# Nanobody changes against a Stage 0 sporulation protein A homolog

The target is the Stage 0 sporulation protein A homolog from Anoxynatronum.

Target sequence: MHREKILVADSSEVSRKKVCDMLNRQGYWTFQATDGAHTLRVARKLKPDLVIIDAGIWGMSAAELGRIIETDNLSTVLYLASQVTPEFLDMIQKRHVYAYLTKPLQSRQMGQILDFAMVNARKIASLTDKVTRLERSLEGRKTVDRAKGLLMDQKQLTEQEAYAYLRRKAMDNGITLEQAAEAIMQQLQPSGNSA

Starting nanobody, numbered sequentially: QVQLQESGGGLVQAGGSLRLSCAASGSISDDYAMGWYRQAPGKEREFVAGILDDDITLYADSVKGRFTISRDNDTVYLQMNSLKPEDTAVYYCAANKLADFNPRGDADYWGQGTQVTVSS

A model of the two together, with the target as the first chain:
């Protein structure tokens, strides 16, 4: 049973409702948007699992809308078109999911493409989380390295002594090594880095 | 801890109107949706309407066109027009962190409920 939320961005009321009805029958929760600005407002608040964007969406180009949604990490984008033109295919090639829907919609085709898109959306979210965690860990290590360098230069310590100093400060204060390094950076560089 | 308090229930004749209110004690995060469920005697609680803001609203099919949900910060309202005897139920305010209003009644916080009775 699907619990995913899908935002359908389509300026044609008839088309938009038909897509939503088909999605509802497959167990999805659906939300609607009528133009590009409306789509962005809803996507930012709702963070849907998928946004289906009609190629003729009003208010901004479908390409720009999809780009913003992906760049801001709001959702996964899937385009919908009546005609598959070379320009439409170029737009799709720039998206995380290399798939699209065509009008008139068929339930089997839509179900298969949605399953593919949802699997990819989950994988992208997982990888993004892993990258974020790795970046934080690397930044923490860079902070420790900078604090060691300052201690070596300003207190005439060897690298081993600077590291021991940081470890002792962390233990004495019940904080992480990274937090101890940040404290030393503030003490030895009260103005910090220039803006 | 968020606590929800409903008001505005009562007795009304069929075809009449009522306006329900729900106020949250304490701050509710901007990413919390608020809404209404109802439970008639001997039936399971069912979703009525939900709102995150003016752009994001949901209605059960049974109330579309008759009920209007609105929200002002941490207070949610349900305007109920063209009431039917089938609308008779205890109406519960609810809040859910994930904007995830499910007809199965999945919510993080619940109010105490307010009785709505629609006479024929």
């Amino acid at each position: 049973m699907h619990r995913e939320k899908i935002l359908v961005a389509d300026s044609s009321e008839v088309s938009r409702k038909k897509v939503c009805d088909m999605l509802n029958r497959q167990g999805y929760w659906t939300f609607q948007a009528t133009d590009g600005a409306h789509t962005l407002r809803v996507a930012r608040k709702l963070k849907p699992d998928l946004v289906i964007i009609d190629a003729g969406i009003w208010g901004m180009s479908a390409a720009e809308l999809g780009r913003i949604i992906e760049t801001d990490n709001l959702s996964t984008v899937l385009y919908l078109a009546s005609q598959v033109t070379p320009e439409f295919l170029d737009m799709i090639q720039k998206r995380h999911v290399y798939a699209y829907l065509t009008k008139p919609l068929q339930s089997r085709q839509m179900g298969q493409i949605l399953d593919f898109a949802m699997v990819n959306a989950r994988k992208i979210a997982s990888l993004t989380d892993k990258v974020t965690r790795l970046e934080r860990s690397l930044e923490g290590r860079k902070t420790v390295d900078r604090a060691k360098g300052l201690l070596m230069d300003q207190k005439q310590l060897t690298e081993q002594e600077a590291y021991a100093y940081l470890r002792r400060k962390a233990m004495d204060n019940g904080i992480t090594l990274e937090q101890a390094a940040e404290a030393i950076m503030q003490q030895l560089q009260p103005s910090g880095n220039s803006a | 801890q968020v606590q929800l308090q409903e008001s505005g229930g009562g007795l009304v004749q069929a075809g009449g109107s009522l306006r329900l209110s729900c106020a949250a004690s304490g701050s509710i995060s901007d990413d919390y949706a608020m809404g209404w469920y109802r439970q008639a005697p001997g039936k399971e609680r069912e979703f009525v309407a939900g709102i995150l803001d003016d752009d994001i609203t949901l209605y059960a099919d049974s109330v579309k066109g008759r009920f209007t949900i609105s929200r002002d910060n941490d207070t949610v309202y349900l305007q109920m027009n063209s009431l039917k005897p089938e609308d008779t139920a205890v109406y519960y305010c609810a809040a859910n962190k994930l904007a995830d209003f499910n007809p199965r009644g999945d919510a993080d916080y619940w109010g105490q409920g307010t009785q709505v009775t629609v006479s024929s």

None of these binders has been made or tested, and all structures and binding effects are computed predictions.

## p.Leu58Phe

Judged against the starting design, the p.Leu58Phe mutant's predicted hold on the target is much firmer. In the binder's CDR2, Leu58 rests against target strand residues Trp29 and Phe31. Phenylalanine keeps both and adds target Lys5, while the binder repositions and its Pro103 leaves Trp29. A broad ring probably suits these aromatic neighbours and the lysine's hydrocarbon stem. This becomes the working design.

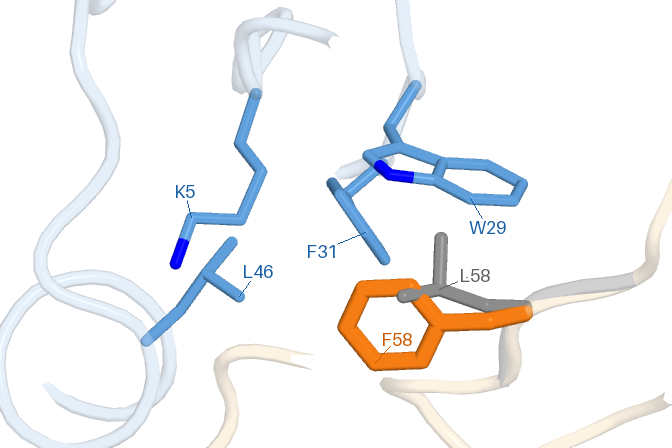
p.Leu58Phe with target Lys5, Trp29, Phe31 and Leu46, the old binder overlaid on the new pose (old side chain gray, new orange, target blue). Each close-up shows one of several predicted models, with close polar atoms joined by dashes; the discussion ignores those that don't recur across predictions.

## p.Thr57Ser

With p.Thr57Ser present, the binder's hold is expected to loosen. Thr57 in CDR2 only grazes target Phe31, and serine, a methyl group smaller, has no lasting contact. The binder moves, bringing its Leu98 against target Leu46 and its Pro103 against target Trp29, apparently without making up the loss. Thr57 stays.

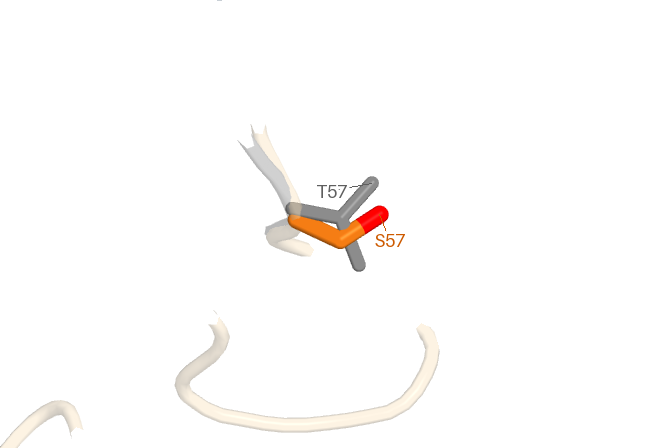
p.Thr57Ser, with the old binder overlaid on the new pose.

## p.Thr57Ile

For the modelled complex, p.Thr57Ile is an affinity-enhancing change. Isoleucine grazes target Phe31 just as threonine does. Binder Asp55 gains a salt bridge to target Lys45 and binder Pro103 regains target Trp29, while binder Ile56 loses target Val42. The benefit may be indirect, with a more hydrophobic side chain settling CDR2. Ile57 joins the working design.

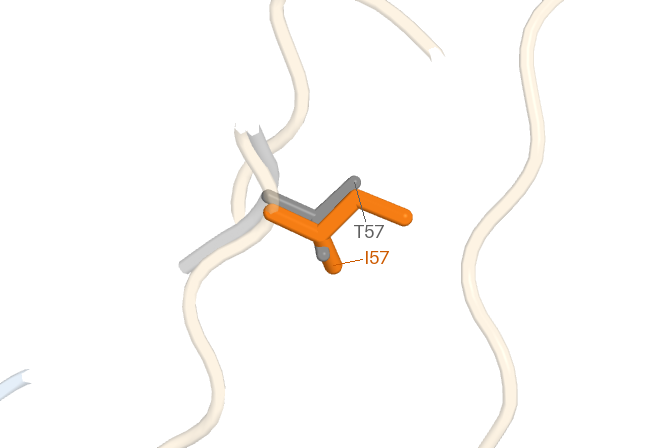
Close-up of p.Thr57Ile in the binder.

## p.Asp53Gln

The short prediction for p.Asp53Gln: likely much worse binding. Asp53 in CDR2 forms a salt bridge with Lys45 on a target helix, which neutral glutamine cannot reproduce. The mutant yields no reliable binding arrangement, so its contacts are unknown, but the lost charge pair is a plausible cause. Asp53 stays.

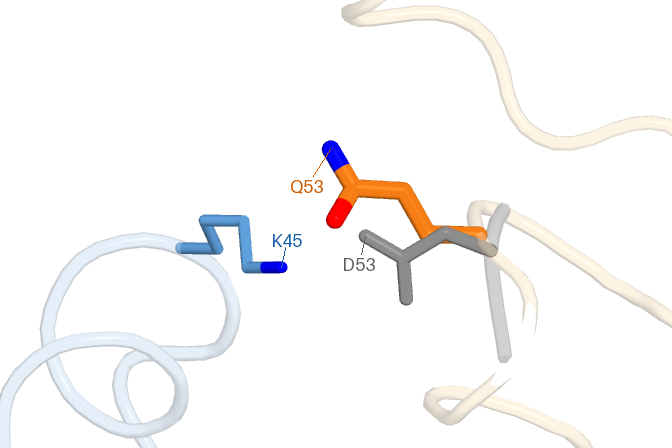
p.Asp53Gln beside target Lys45, with the mutant overlaid on the earlier pose.

## p.Ile57Leu and p.Phe58Tyr

Against the working design, the predicted hold with p.Ile57Leu and p.Phe58Tyr is neither firmer nor looser. Leucine still brushes target Phe31, and tyrosine keeps the ring's contacts with target Lys5, Trp29 and Phe31. Binder Ile56 recovers target Val42 as binder Pro103 loses Trp29. Both changes largely preserve side-chain character, which may explain the tie. Neither is kept.

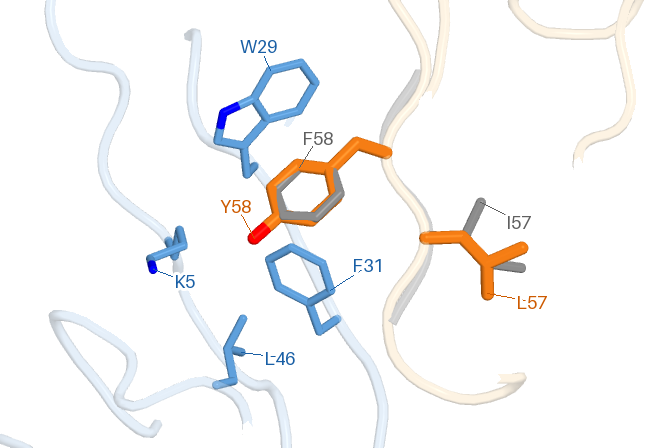
p.Ile57Leu and p.Phe58Tyr with target Lys5, Trp29, Phe31 and Leu46.

## p.Leu98Asn

Provided p.Leu98Asn is present, the binder's grip is predicted to stay about the same. This CDR3 position trades faint contact with target Lys45 and Leu46 for faint contact with target Lys5. Binder Leu52 and Ile56 gain packing against target Lys45 and Val42, respectively, while the Asp55 salt bridge and Pro103 contact disappear. The leucine seems to contribute little, but the working design is unchanged.

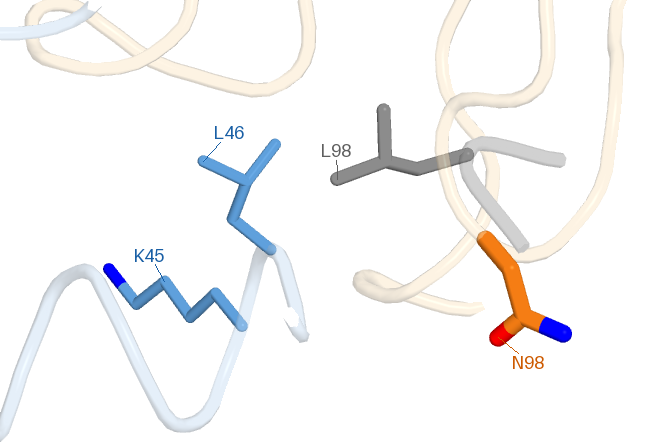
p.Leu98Asn with target Lys45 and Leu46.

## p.Phe58Asn and p.Leu98Phe

In the modelled complex, p.Phe58Asn with p.Leu98Phe is a strongly affinity-reducing pair. No dependable placement emerges for the mutant. Small, polar asparagine replaces the ring that covers target Lys5, Trp29 and Phe31, making it the likelier cause, though added bulk at binder position 98 could also matter. Both are discarded.

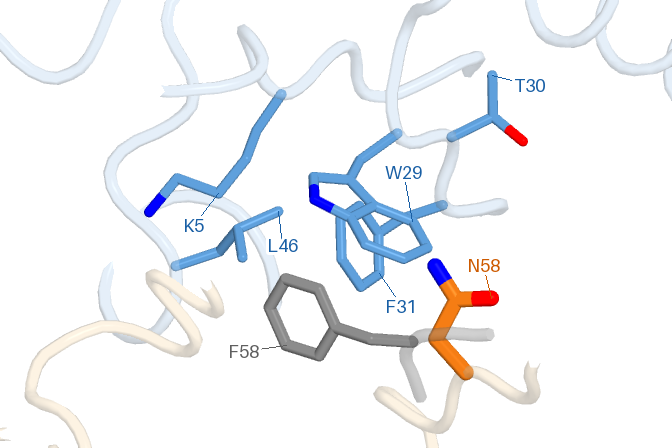
p.Phe58Asn with target Lys5, Trp29, Thr30, Phe31 and Leu46.

## p.Ile57Gln

The short forecast for p.Ile57Gln: likely worse binding. Glutamine keeps the glancing contact with target Phe31, and binder Leu52 and Ile56 even gain packing against target Lys45 and Val42. The contacts do not explain the decline; a polar, flexible side chain may support the loop less well. Ile57 stays.

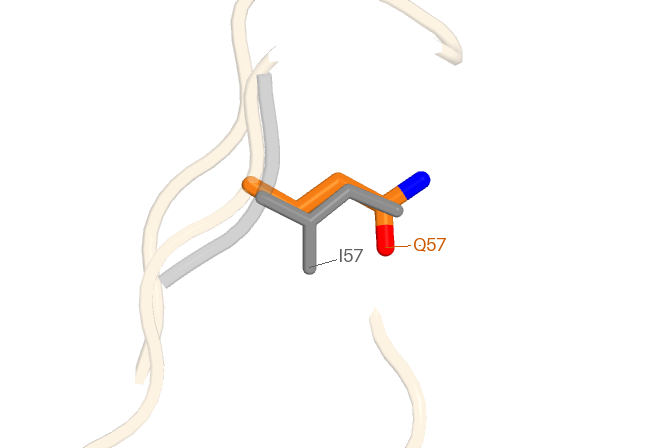
Close-up of p.Ile57Gln in the binder.

## p.Leu98Gly and p.Asp100Glu

Compared with the working design, the mutant carrying p.Leu98Gly and p.Asp100Glu has a firmer predicted hold. Glycine gives up the faint contacts with target Lys45 and Leu46. Asp100 has no stable partner, whereas the longer glutamate hydrogen-bonds to target His2 and forms a salt bridge with target Lys5. The backbone of binder Ala99 also bonds to Lys5, and binder Ile56 regains target Val42, while the Asp55 salt bridge and Pro103 contact go.

Extra reach and a more flexible CDR3 could both help, and their contributions cannot be separated. Both enter the working design.

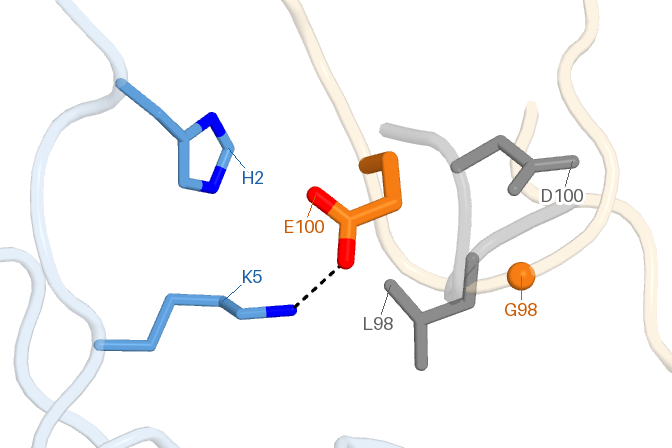
p.Leu98Gly and p.Asp100Glu with target His2 and Lys5, the old binder overlaid on the new pose.

## p.Phe58Tyr

With p.Phe58Tyr alone, the binder's hold is expected to remain much as it is. Tyrosine still lies against target Trp29 and Phe31, although its Lys5 contact and binder Ala99's backbone bond to Lys5 are lost. Contact between the rings appears to matter most, and the hydroxyl offers no evident advantage. Phe58 stays.

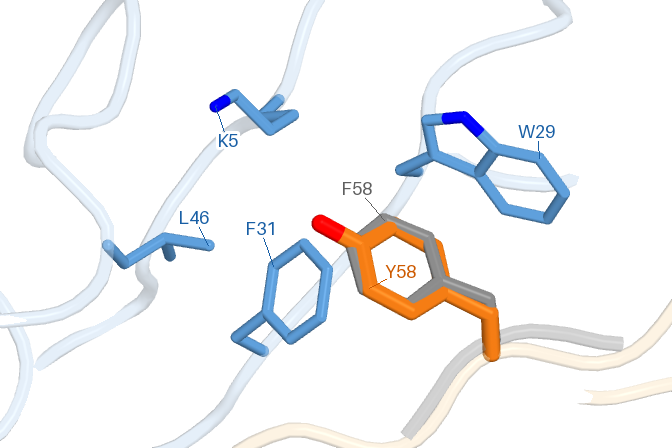
p.Phe58Tyr with target Lys5, Trp29, Phe31 and Leu46.

## p.Phe58Asn and p.Glu100Ser

For the computed complex, p.Phe58Asn with p.Glu100Ser reduces affinity sharply. Asn58 retains only target Phe31, and Ser100 meets Phe31 in place of the bonds to target His2 and Lys5. The binder reorients, and its Ile56 loses target Leu46. Binder Asp55 trades its hydrogen bond to target His38 for a backbone one, leaves Val42, and engages target Arg41 and Lys45. Losing the ring, the charge or both could be responsible. Neither change is kept.

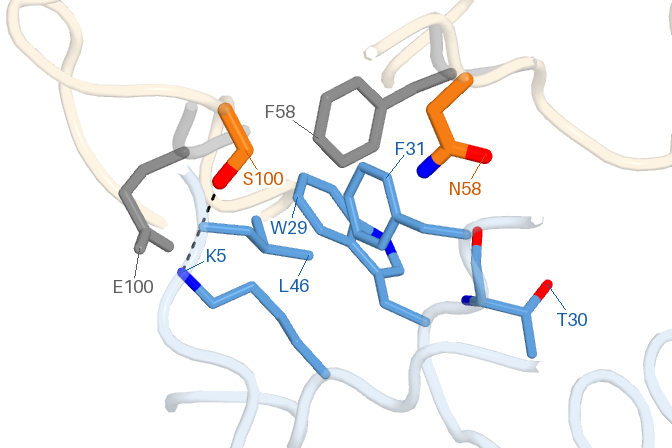
p.Phe58Asn and p.Glu100Ser with target Lys5, Trp29, Thr30, Phe31 and Leu46, the old binder overlaid on the new pose.

## p.Leu52Ala

In brief, the prediction for p.Leu52Ala is much worse binding. Leu52 in CDR2 lies against target Lys45, the salt-bridge partner of binder Asp53. With alanine, no trustworthy complex emerges. A methyl group is probably too short to cover the lysine's stem or support the loop. Leu52 stays.

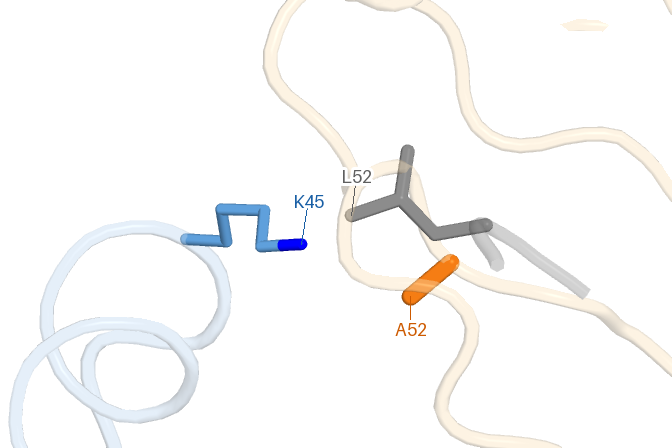
p.Leu52Ala beside target Lys45, with the mutant overlaid on the earlier pose.

## p.Asn96Gln

Set against the working design, the p.Asn96Gln mutant's predicted hold is neither tighter nor weaker. Neither amide makes a persistent target contact from this CDR3 position, so the extra length presumably finds nothing to engage. Asn96 stays.

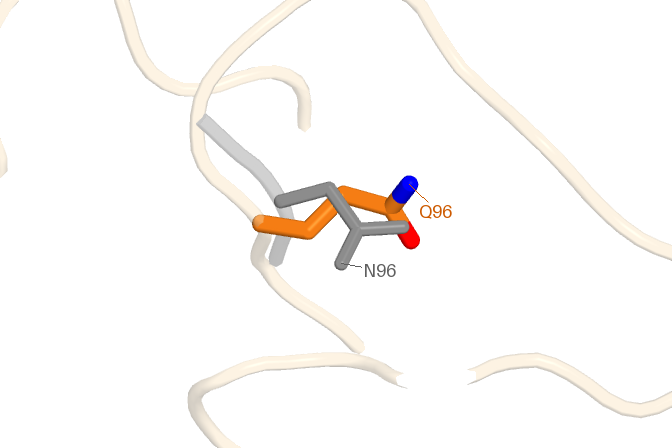
Close-up of p.Asn96Gln in the binder.

## p.Ile57Ser

Once p.Ile57Ser is present, the binder's hold is predicted to loosen greatly. Serine skims target Thr30 as well as Phe31, and binder Ala99 loses its backbone bond to target Lys5. That bond also vanishes with p.Phe58Tyr at no apparent cost, so the loss of hydrophobic bulk is a likelier explanation. Ile57 stays.

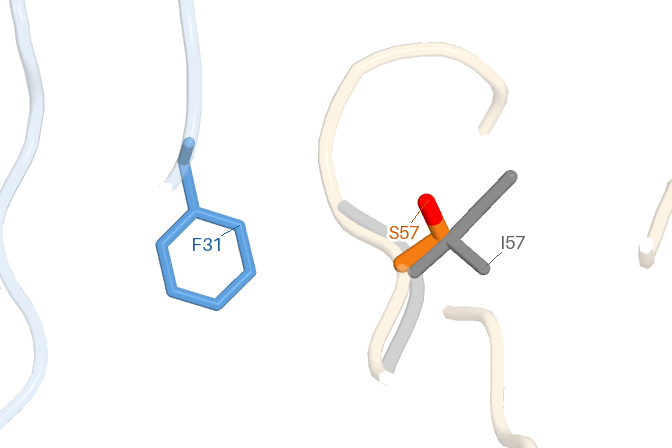
p.Ile57Ser beside target Phe31.

## p.Leu52Ile and p.Asp53Ser

In the predicted complex, p.Leu52Ile with p.Asp53Ser is an affinity-reducing pair. Close packing and a salt bridge with target Lys45 both fade to glancing contacts, and binder Ala99's bond to target Lys5 disappears. Altered branching, the missing charge or both may loosen the grip around Lys45. Neither change is kept.

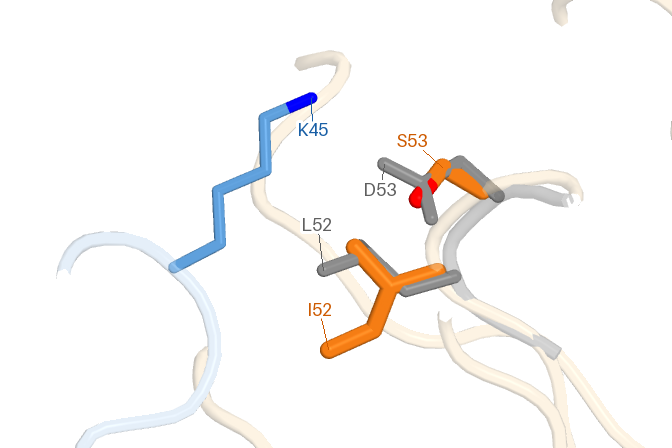
p.Leu52Ile and p.Asp53Ser beside target Lys45.

## p.Ile57Trp

The short prediction for p.Ile57Trp: likely far worse binding. Despite its size, tryptophan only brushes target Phe31, as isoleucine does. Binder Asp55 gains a salt bridge to target Lys45 but loses packing against target His38, and binder Phe58 loses target Lys5. The bulky ring may disturb its CDR2 neighbours. Ile57 stays.

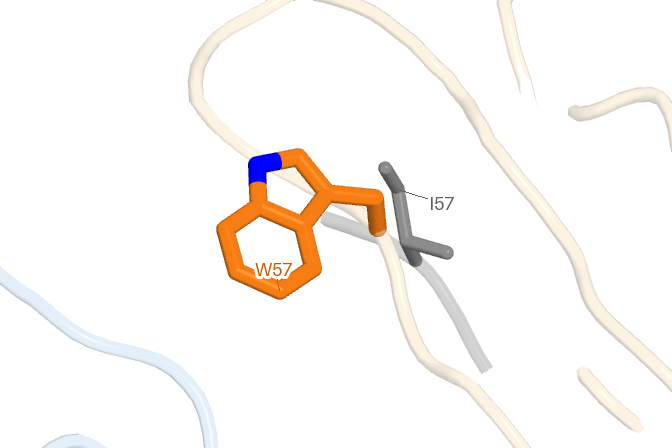
Close-up of p.Ile57Trp in the binder.

## p.Asp53Glu and p.Phe58Val

Relative to the working design, the predicted hold with p.Asp53Glu and p.Phe58Val is much looser. The mutant has no credible docked arrangement. Glutamate keeps the charge but may be too long for the pairing with target Lys45, while valine offers much less surface to target Lys5, Trp29 and Phe31. Either could be responsible, and both are discarded.

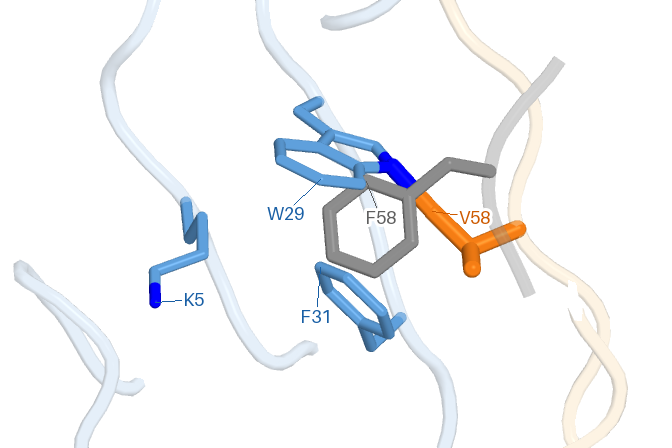
p.Phe58Val with target Lys5, Trp29 and Phe31.

## The resulting design

The best design carries p.Thr57Ile, p.Leu58Phe, p.Leu98Gly and p.Asp100Glu. It is predicted to bind far better than the starting nanobody, with moderate confidence in the modelled interface.

Final sequence: QVQLQESGGGLVQAGGSLRLSCAASGSISDDYAMGWYRQAPGKEREFVAGILDDDIIFYADSVKGRFTISRDNDTVYLQMNSLKPEDTAVYYCAANKGAEFNPRGDADYWGQGTQVTVSS

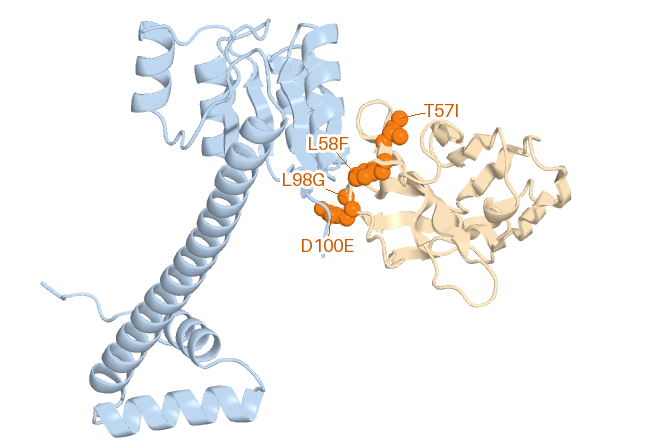
The whole final complex, with the target pale blue, the binder pale orange and the changed side chains as orange spheres.

## What this target wants

The predictions favor an aromatic ring at binder position 58, either phenylalanine or tyrosine, against target Trp29 and Phe31. Along the target helix, they favor leucine at binder 52 and aspartate at 53, giving Lys45 both a hydrophobic neighbour and an opposite charge. Binder position 57 hardly contacts the target, yet does best with a medium-sized aliphatic side chain such as isoleucine. In CDR3, Gly98 and Glu100 are favored together, with the glutamate reaching target His2 and Lys5.

Other modelled contacts come from unvaried binder residues. Ile56 nestles against target Phe31, Val42, Lys45 and Leu46, Asp55 meets His38 and Val42, and Ala99 meets Lys5 and Leu46. In the binder framework, Phe47 rests against target Trp29 and Asp61 pairs with target Arg3.

The predictions argue against shrinking binder Leu52, neutralizing Asp53, or placing serine, glutamine or tryptophan at 57. Removing the ring at 58 also looks unfavorable, although asparagine and valine appear there only alongside other changes.